Redesigning a minibinder against a DUF3764 protein

The starting design was an 82-residue minibinder that lay with two helices against its target, a DUF3764 domain-containing protein from Rhodobacterales. The structures and all effects on binding described here were computed predictions, not measurements.

Target sequence: MKTQVMTFNISNTFEEWVESFDSHRELQAAAGMMPLFRGPHEDDPQKVCVVIQVEDDAKLAAFMAENEASILESGHLLHTTESNTYL

Starting binder sequence: SVEMTPEEREWVEEKIEYYVFLGRMALEAAVREGVGSEEELEELAEQFVEFFEASIKDVDEEPREAAVQEVYDRLQEIIDEL

Co-folded model of the target and the binder:
């Protein structure tokens, strides 16, 4: 198991984004992913941090590629995405 | 001549960065797990090129082919540095 710490900007409100994010819980679980945290930056509610435990980092990448349409619809600004892997 | 609008060009460029980012994540993960042959890494990168190509299928052929080539080239550069 590895932990991904992701940050990105959103074009929707955090409330709208989090509703979309939480709606994918079952799909995430099926892909071997468990979100541990999601929340906005203390100084910028349009900057989001997600911490997600993954069985395999490549599964996270594939999930995000396969679900691009819903990720875009949530307001995720694709070009702002950064991720770091922790053991 | 067939040209993308400025809005379409920006949208395509954002997707390029996204799929390059995702492909890098997968390639780095594969190397950390001991998948080491260049051929295996190239096969993995090609999956992300295919995801990207499908995501811009409605873009005119010439700019579409150029964008696909850019994602391919950027992922190949990543493989070379890993």
């Amino acid at each position: 198991m590895k932990t991904q710490v992701m940050t990105f900007n959103i074009s929707n409100t955090f409330e709208e984004w989090v509703e979309s994010f939480d709606s994918h819980r079952e799909l995430q679980a099926a892909a071997g992913m468990m979100p541990l945290f999601r929340g906005p930056h203390e100084d910028d509610p349009q900057k989001v941090c997600v911490v997600i435990q993954v069985e395999d980092d490549a599964k996270l990448a594939a999930f995000m590629a396969e679900n691009e349409a819903s990720i875009l619809e949530s307001g995720h600004l694709l070009h702002t995405t950064e991720s770091n892997t922790y053991l | 001549s067939v040209e993308m609008t400025p809005e379409e060009r920006e949208w395509v460029e954002e997707k390029i960065e996204y799929y390059v980012f995702l492909g890098r994540m997968a390639l780095e993960a594969a190397v950390r797990e001991g998948v080491g042959s260049e051929e295996e890494l190239e096969e993995l990168a090609e999956q992300f090129v295919e995801f990207f190509e499908a995501s811009i299928k409605d873009v005119d052929e010439e700019p579409r082919e150029a964008a696909v080539q850019e994602v391919y080239d950027r992922l190949q550069e990543i493989i070379d540095e890993l």

The binder's first helix supplied most of the interface. Its Y18, Y19, L22 and M25 lay along a helical stretch of the target from L60 to E68, while F21 reached across to the target's T81, E82 and S83. Salt bridges flanked this patch, joining the binder's K15, R32 and E33 to the target's E68, D57 and K2, respectively. From the second helix, the binder's F48 and F51 covered the target's surface between A61 and E66.

Each round tested a replacement in the current lead, meaning the best design so far, and only an improvement was carried forward.

In the first round, Y18→I in the binder weakened predicted binding to the target. The tyrosine had packed against the target's M64, E68 and L78 and made a hydrogen bond to the backbone of M64. Isoleucine is shorter and has no hydroxyl, so it probably could neither fill that space nor replace the bond. The variant could not be placed on the target with confidence.

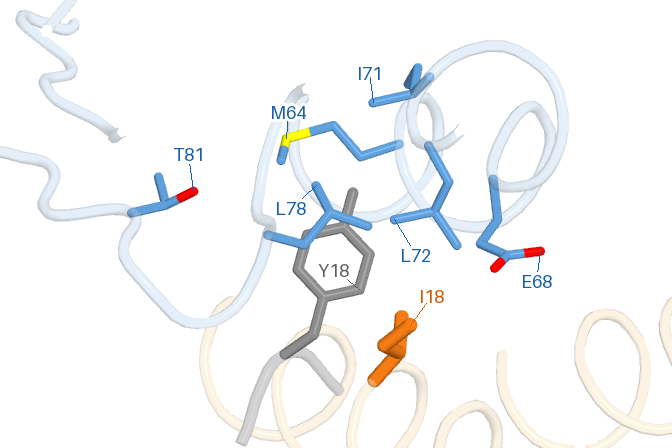
Y18→I beside the target's M64, E68 and L78, with the old side chain in gray, the new one in orange and target residues in blue. The close-ups each come from a single predicted structure, whose polar contacts are dashed; only those that persist from model to model count as bonds in the text.

The variant A26→E gave a predicted loss of affinity. The binder's A26, on the first helix, had rested against the target's A58, one methyl group against another. Glutamate brought both bulk and charge to this small nonpolar contact, and either may have been unwelcome. No reliable model of the complex emerged.

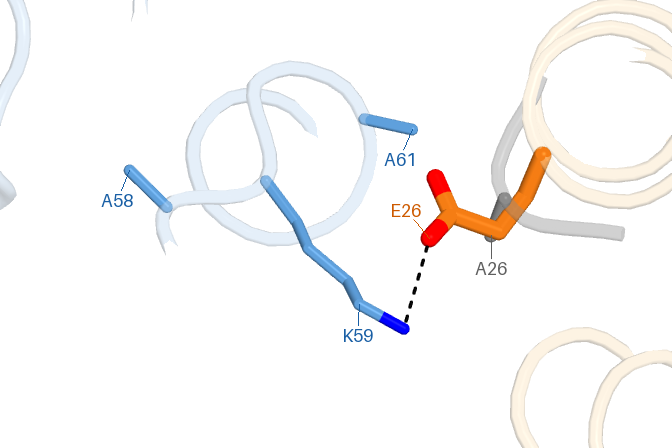
A26→E with the target's A58, K59 and A61.

Following Y19→L, modelled binding to the target was reduced. The binder's Y19 had done two jobs, packing against the target's A65 and E68 and hydrogen bonding to E68. Leucine offers a hydrophobic surface, but it lacks the flat ring and has nothing to donate to a carboxylate. That may explain why the binder's position became uncertain.

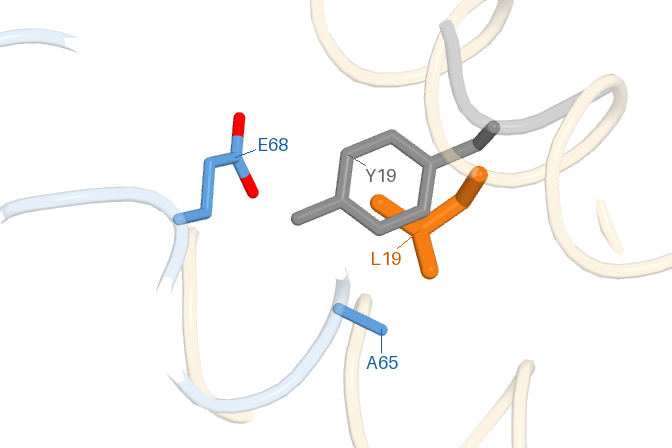
Y19→L with the target's A65 and E68.

With F48→P, predicted affinity fell below that of the current lead. The phenylalanine had extended from the binder's second helix over the target's A61, A62 and A65, whose small side chains leave room for a broad ring. Proline removed that ring, and because it lacks a backbone amide hydrogen it may also have disturbed the helix. The prediction settled on no dependable arrangement.

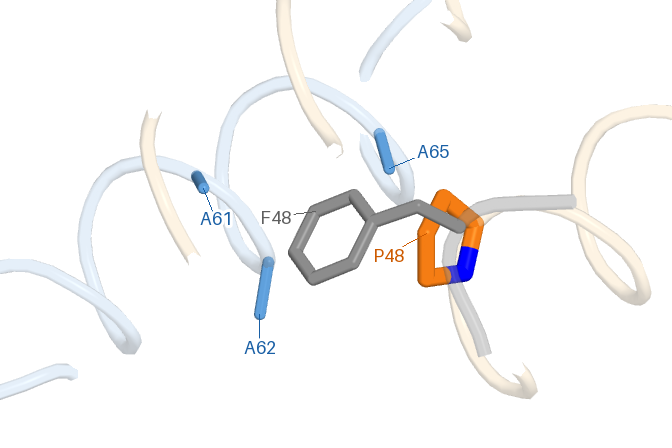
F48→P with the target's A61, A62 and A65.

Computationally, the binder carrying A29→H bound comparably to the current lead. Toward the end of the first helix, A29 had touched the target's D57. Histidine kept that contact, added packing against the target's D56, and formed hydrogen bonds to its K2 and D56. The extra contacts brought no clear gain, perhaps because polar groups at the rim of an interface must give up bonds to water to make new ones. Alanine stayed.

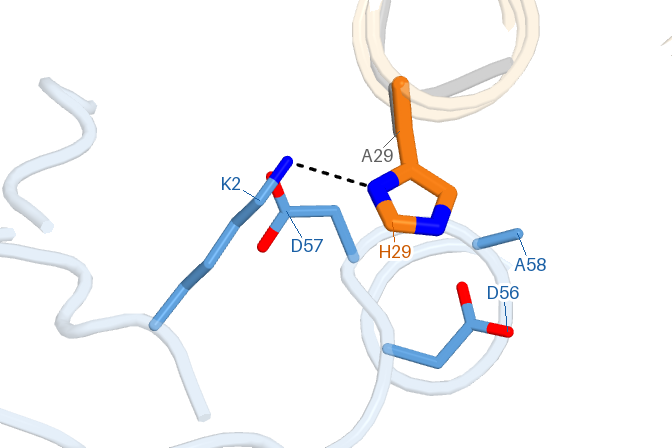
A29→H with the target's K2, D56 and D57.

M25→T in the binder weakened the expected binding. Methionine's long, flexible side chain had reached from the first helix to the target's L60 and A61. Threonine is short, partly polar and less comfortable in a helix, so it plausibly left that nonpolar patch uncovered. The variant had no trustworthy placement on the target.

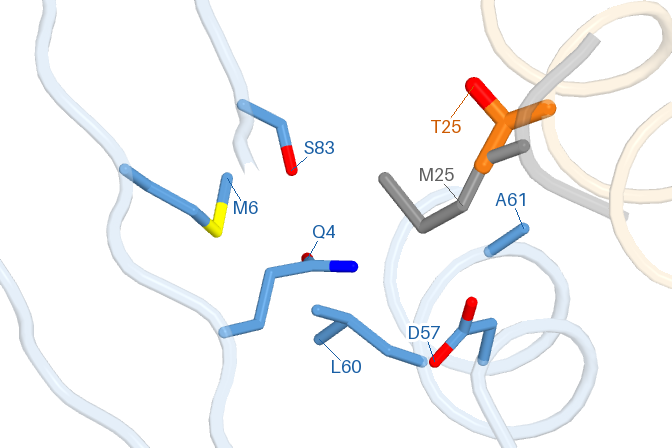
M25→T with target residues including D57, L60 and A61.

The E14→R variant showed a predicted drop in affinity. The binder's E14 had leaned on the target's H79, at one end of the interface. A histidine with any positive charge would prefer glutamate to arginine as a neighbor, and the reversal also put a positive charge right beside the binder's own K15. These were only possibilities, since the original contact was simple packing and the new complex was too uncertain to interpret.

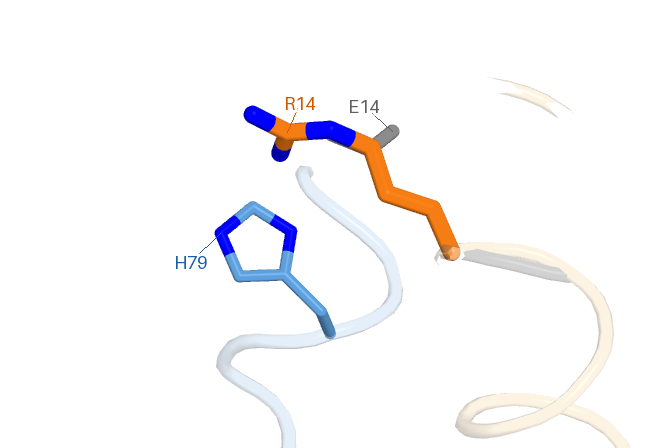
E14→R near the target's H79, with the variant laid onto the earlier design's pose.

After Y19→N, computed binding was weaker. Unlike the leucine tried earlier, asparagine can donate a hydrogen bond, but it holds its polar group much closer to the backbone than tyrosine does. It was probably too short to reach the target's E68 in the same way, and too small to cover A65. Again the model could not position the binder reliably.

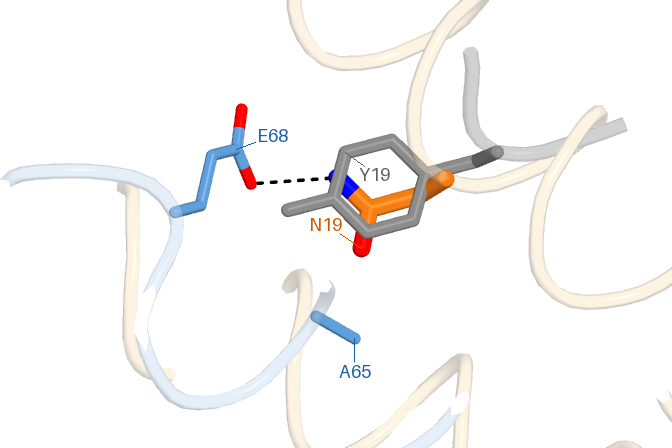
Y19→N with the target's A65 and E68.

Predicted affinity diminished with A26→L, relative to the current lead. A larger hydrophobic residue can improve packing if there is a cavity to fill, but here the binder's alanine already touched the target's A58. No convincing complex was found. Since uncharged leucine lost ground just as glutamate had, crowding looked a likelier shared cause than charge.

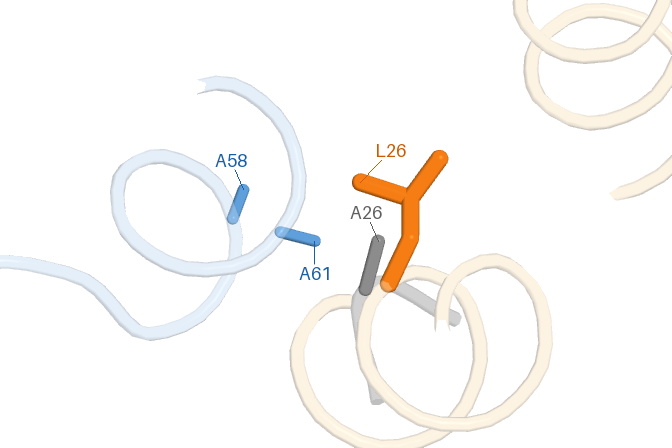
A26→L with the target's A58 and A61.

In the calculations, the binder carrying A26→M also compared unfavorably with the current lead. Methionine is unbranched and can bend around obstacles, yet putting it opposite the target's A58 left the binding geometry unresolved. A charged, a branched and a flexible side chain had now all fared worse than alanine, which suggested that this binder position needed to stay small.

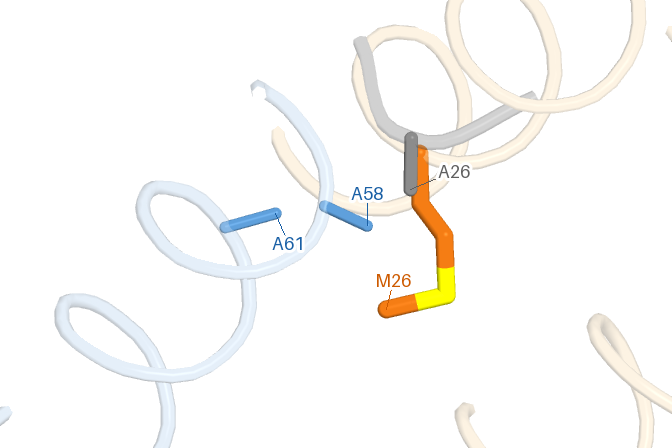
A26→M with the target's A58 and A61.

F21→A in the binder lowered the predicted strength of binding. The phenylalanine had packed across the target's T81, E82 and S83, extending the interface from the target's helices onto a strand. Even polar residues present carbon atoms and flat peptide groups for a ring to lie on. Alanine presumably gave up most of that surface, and the model lost confidence in how the two proteins met.

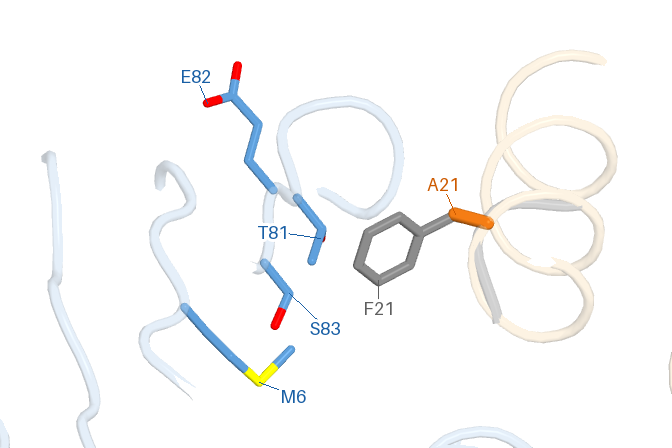
F21→A near the target's T81, E82 and S83, with the variant laid onto the earlier design's pose.

The variant A29→V came with a predicted loss of affinity. No well-defined complex showed what became of the binder's contact with the target's D57. Size alone was an unlikely cause, because the larger histidine had been tolerated here. Valine branches right next to the backbone, which suits helices poorly, and it offers nothing polar to a charged part of the target. Either feature could have counted against it.

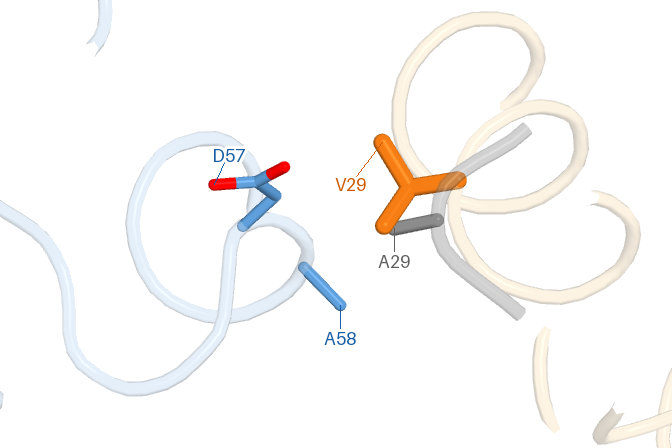
A29→V with the target's D57 and A58.

Following Y18→L, the expected binding was reduced. Leucine suits a helix better than isoleucine, but it too left the binder without a clear placement. Both lack the ring that had lain against the target's M64, E68 and L78, and neither side chain can hydrogen bond to the M64 backbone. Hydrophobicity alone was apparently not enough at this position.

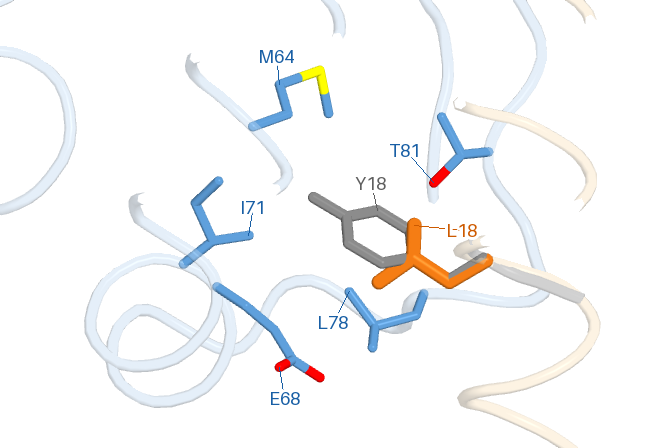
Y18→L near the target's M64, E68 and L78, with the variant laid onto the earlier design's pose.

With Y19→S, modelled affinity fell short of the current lead's. Serine kept a hydroxyl but removed the ring that had carried it out to the target's E68 and packed on A65. The resulting complex was ill defined. A hydrogen-bonding group seemed to be of little use here without the scaffolding to put it in place. The starting design remained the lead.

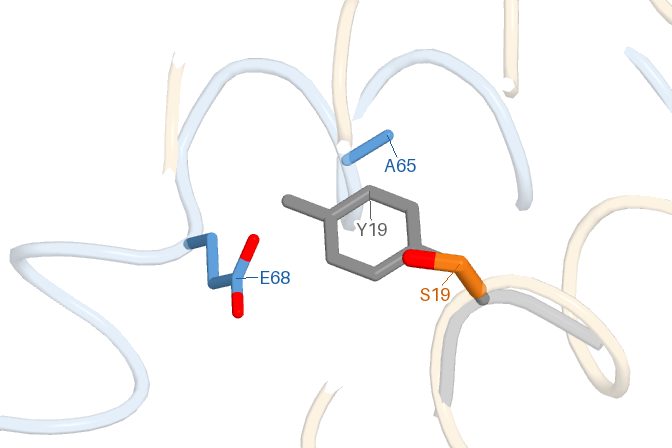
Y19→S with the target's A65 and E68.

Computationally, the binder carrying F48→Y bound far more favorably than the current lead. Tyrosine kept the ring's packing on the target's A61 and A65, and exchanged packing on A62 for a hydrogen bond to that residue's backbone. Elsewhere, the binder's S55 gained a hydrogen bond to the target's E68, while the binder's Y18 stopped packing on E68 and its A26 lost touch with the target's A58.

The added hydroxyl probably supplied an anchor on a surface whose alanine side chains cannot form hydrogen bonds. The changes at other positions suggested that the binder had also settled a little differently, so the gain may not have come from that bond alone. This variant became the current lead.

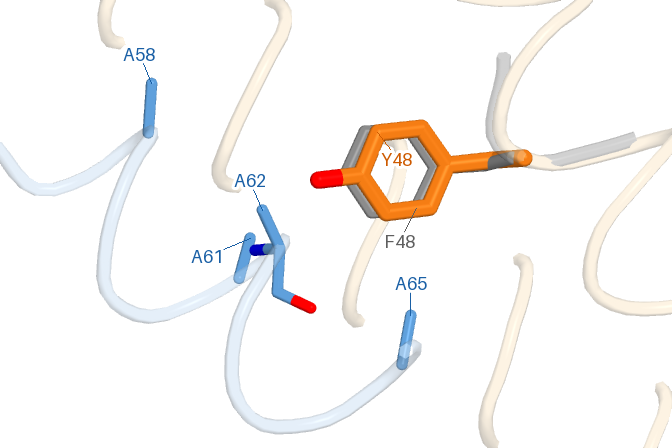
F48→Y with the target's A61, A62 and A65.

S55→R in the binder, made on the new lead, greatly weakened predicted binding. The serine, on the second helix, had only just acquired its hydrogen bond to the target's E68. Arginine might seem a natural partner for glutamate, but it is far longer, and the binder's K15 and Y19 already converged on that same target residue. There may have been no room for it, although the complex was too poorly determined to tell.

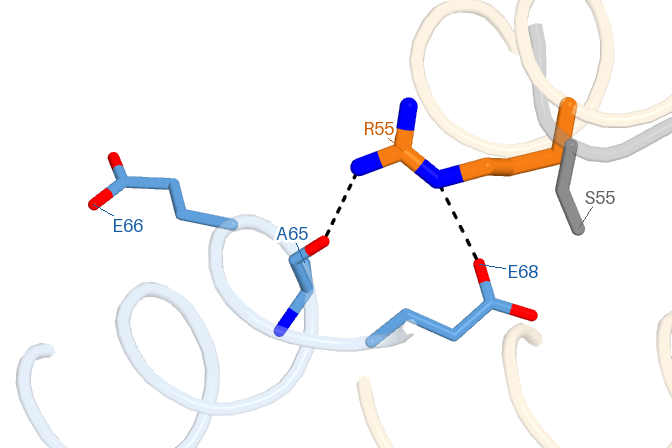
S55→R with the target's A65, E66 and E68.

The variant L22→V produced a large predicted loss of affinity. In the middle of the binder's first helix, leucine had packed against the target's A61, M64 and A65, whereas valine reached only M64. The binder's Y18 regained its packing on the target's E68, but contacts were lost between the binder's E14 and the target's H79, between F21 and the target's E82, and between S55 and the target's E68. Shortening this central side chain seemed to loosen the fit well beyond its own neighborhood.

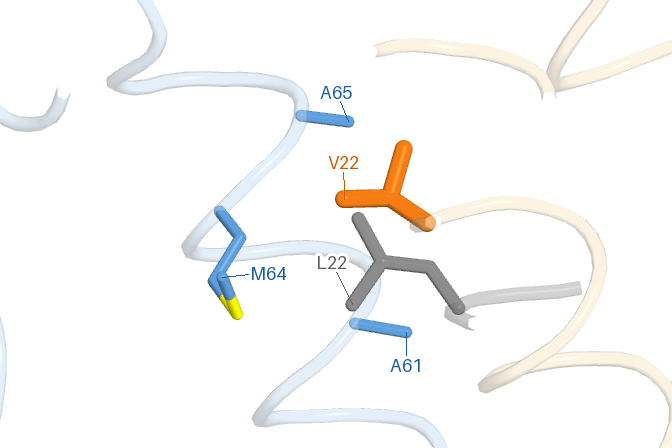
L22→V with the target's A61, M64 and A65.

Following Y19→Q, computed binding was sharply reduced from that of the current lead. Glutamine reaches farther than asparagine or serine and can donate hydrogen bonds, but it is flexible and has no aromatic face. It yielded no credible bound structure. Taken together, the replacements at this position suggested that tyrosine's value lay in combining ring packing on the target's A65 and E68 with a well-placed hydroxyl.

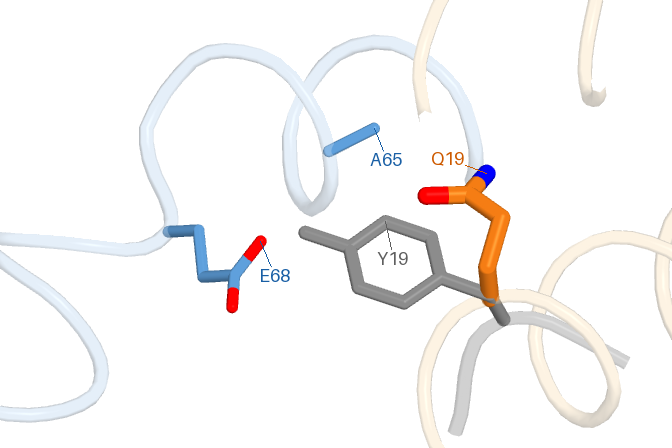
Y19→Q with the target's A65 and E68.

With W11→L, predicted affinity improved over the current lead. The tryptophan, early in the binder's first helix, had made no consistent contact with the target, and leucine only grazed the target's L72. Nearby, the binder's E17 began to pack on the target's H79, and its Y18 recovered packing on the target's E68. Removing a bulky ring may have let this end of the helix sit more snugly, since leucine's own faint contact hardly explained the gain. The replacement was kept.

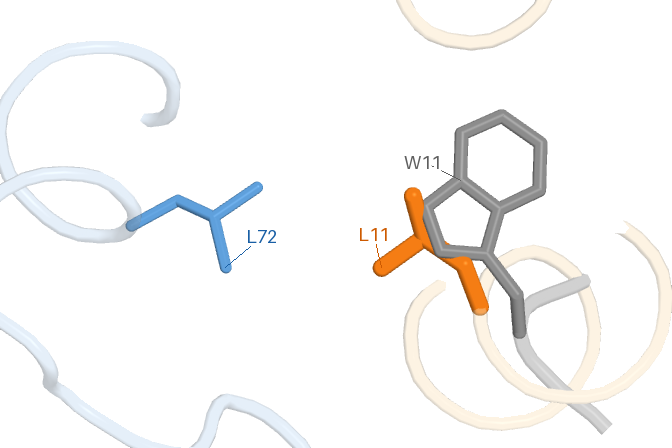
W11→L with the target's L72.

The best design overall was therefore the one carrying W11→L + F48→Y. It was predicted to bind far better than the starting design, and its interface was modelled with confidence.

Final binder sequence: SVEMTPEERELVEEKIEYYVFLGRMALEAAVREGVGSEEELEELAEQYVEFFEASIKDVDEEPREAAVQEVYDRLQEIIDEL

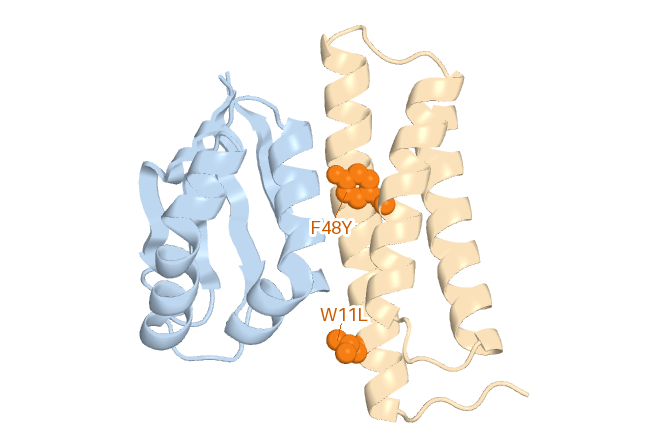
The whole final complex, with the target in pale blue, the binder in pale orange and the side chains changed by W11→L + F48→Y as orange spheres.

For this target, the predictions favored a binder that covered the alanine-rich helical face with large side chains and added precisely placed hydroxyls. Tyrosine was preferred at binder positions 18 and 48, where it paired ring packing with hydrogen bonds to the target's backbone at M64 and A62, and at position 19, where it bonded to the target's E68. The binder's L22 and M25 supplied nonpolar reach toward the target's L60, A61, M64 and A65, and its F21 laid a ring across the target's T81 to S83.

Around that core, the predictions favored alanine at binder position 26, alanine or histidine at 29, serine at 55, glutamate at 14, and leucine over tryptophan at 11. The binder's K15, R32 and F51 kept their contacts but were never varied. The modelled losses argued against shrinking the central side chains, trading the tyrosines for aliphatic or smaller polar residues, adding bulk at 26, and placing valine at 29, proline at 48, or arginine at 14 or 55.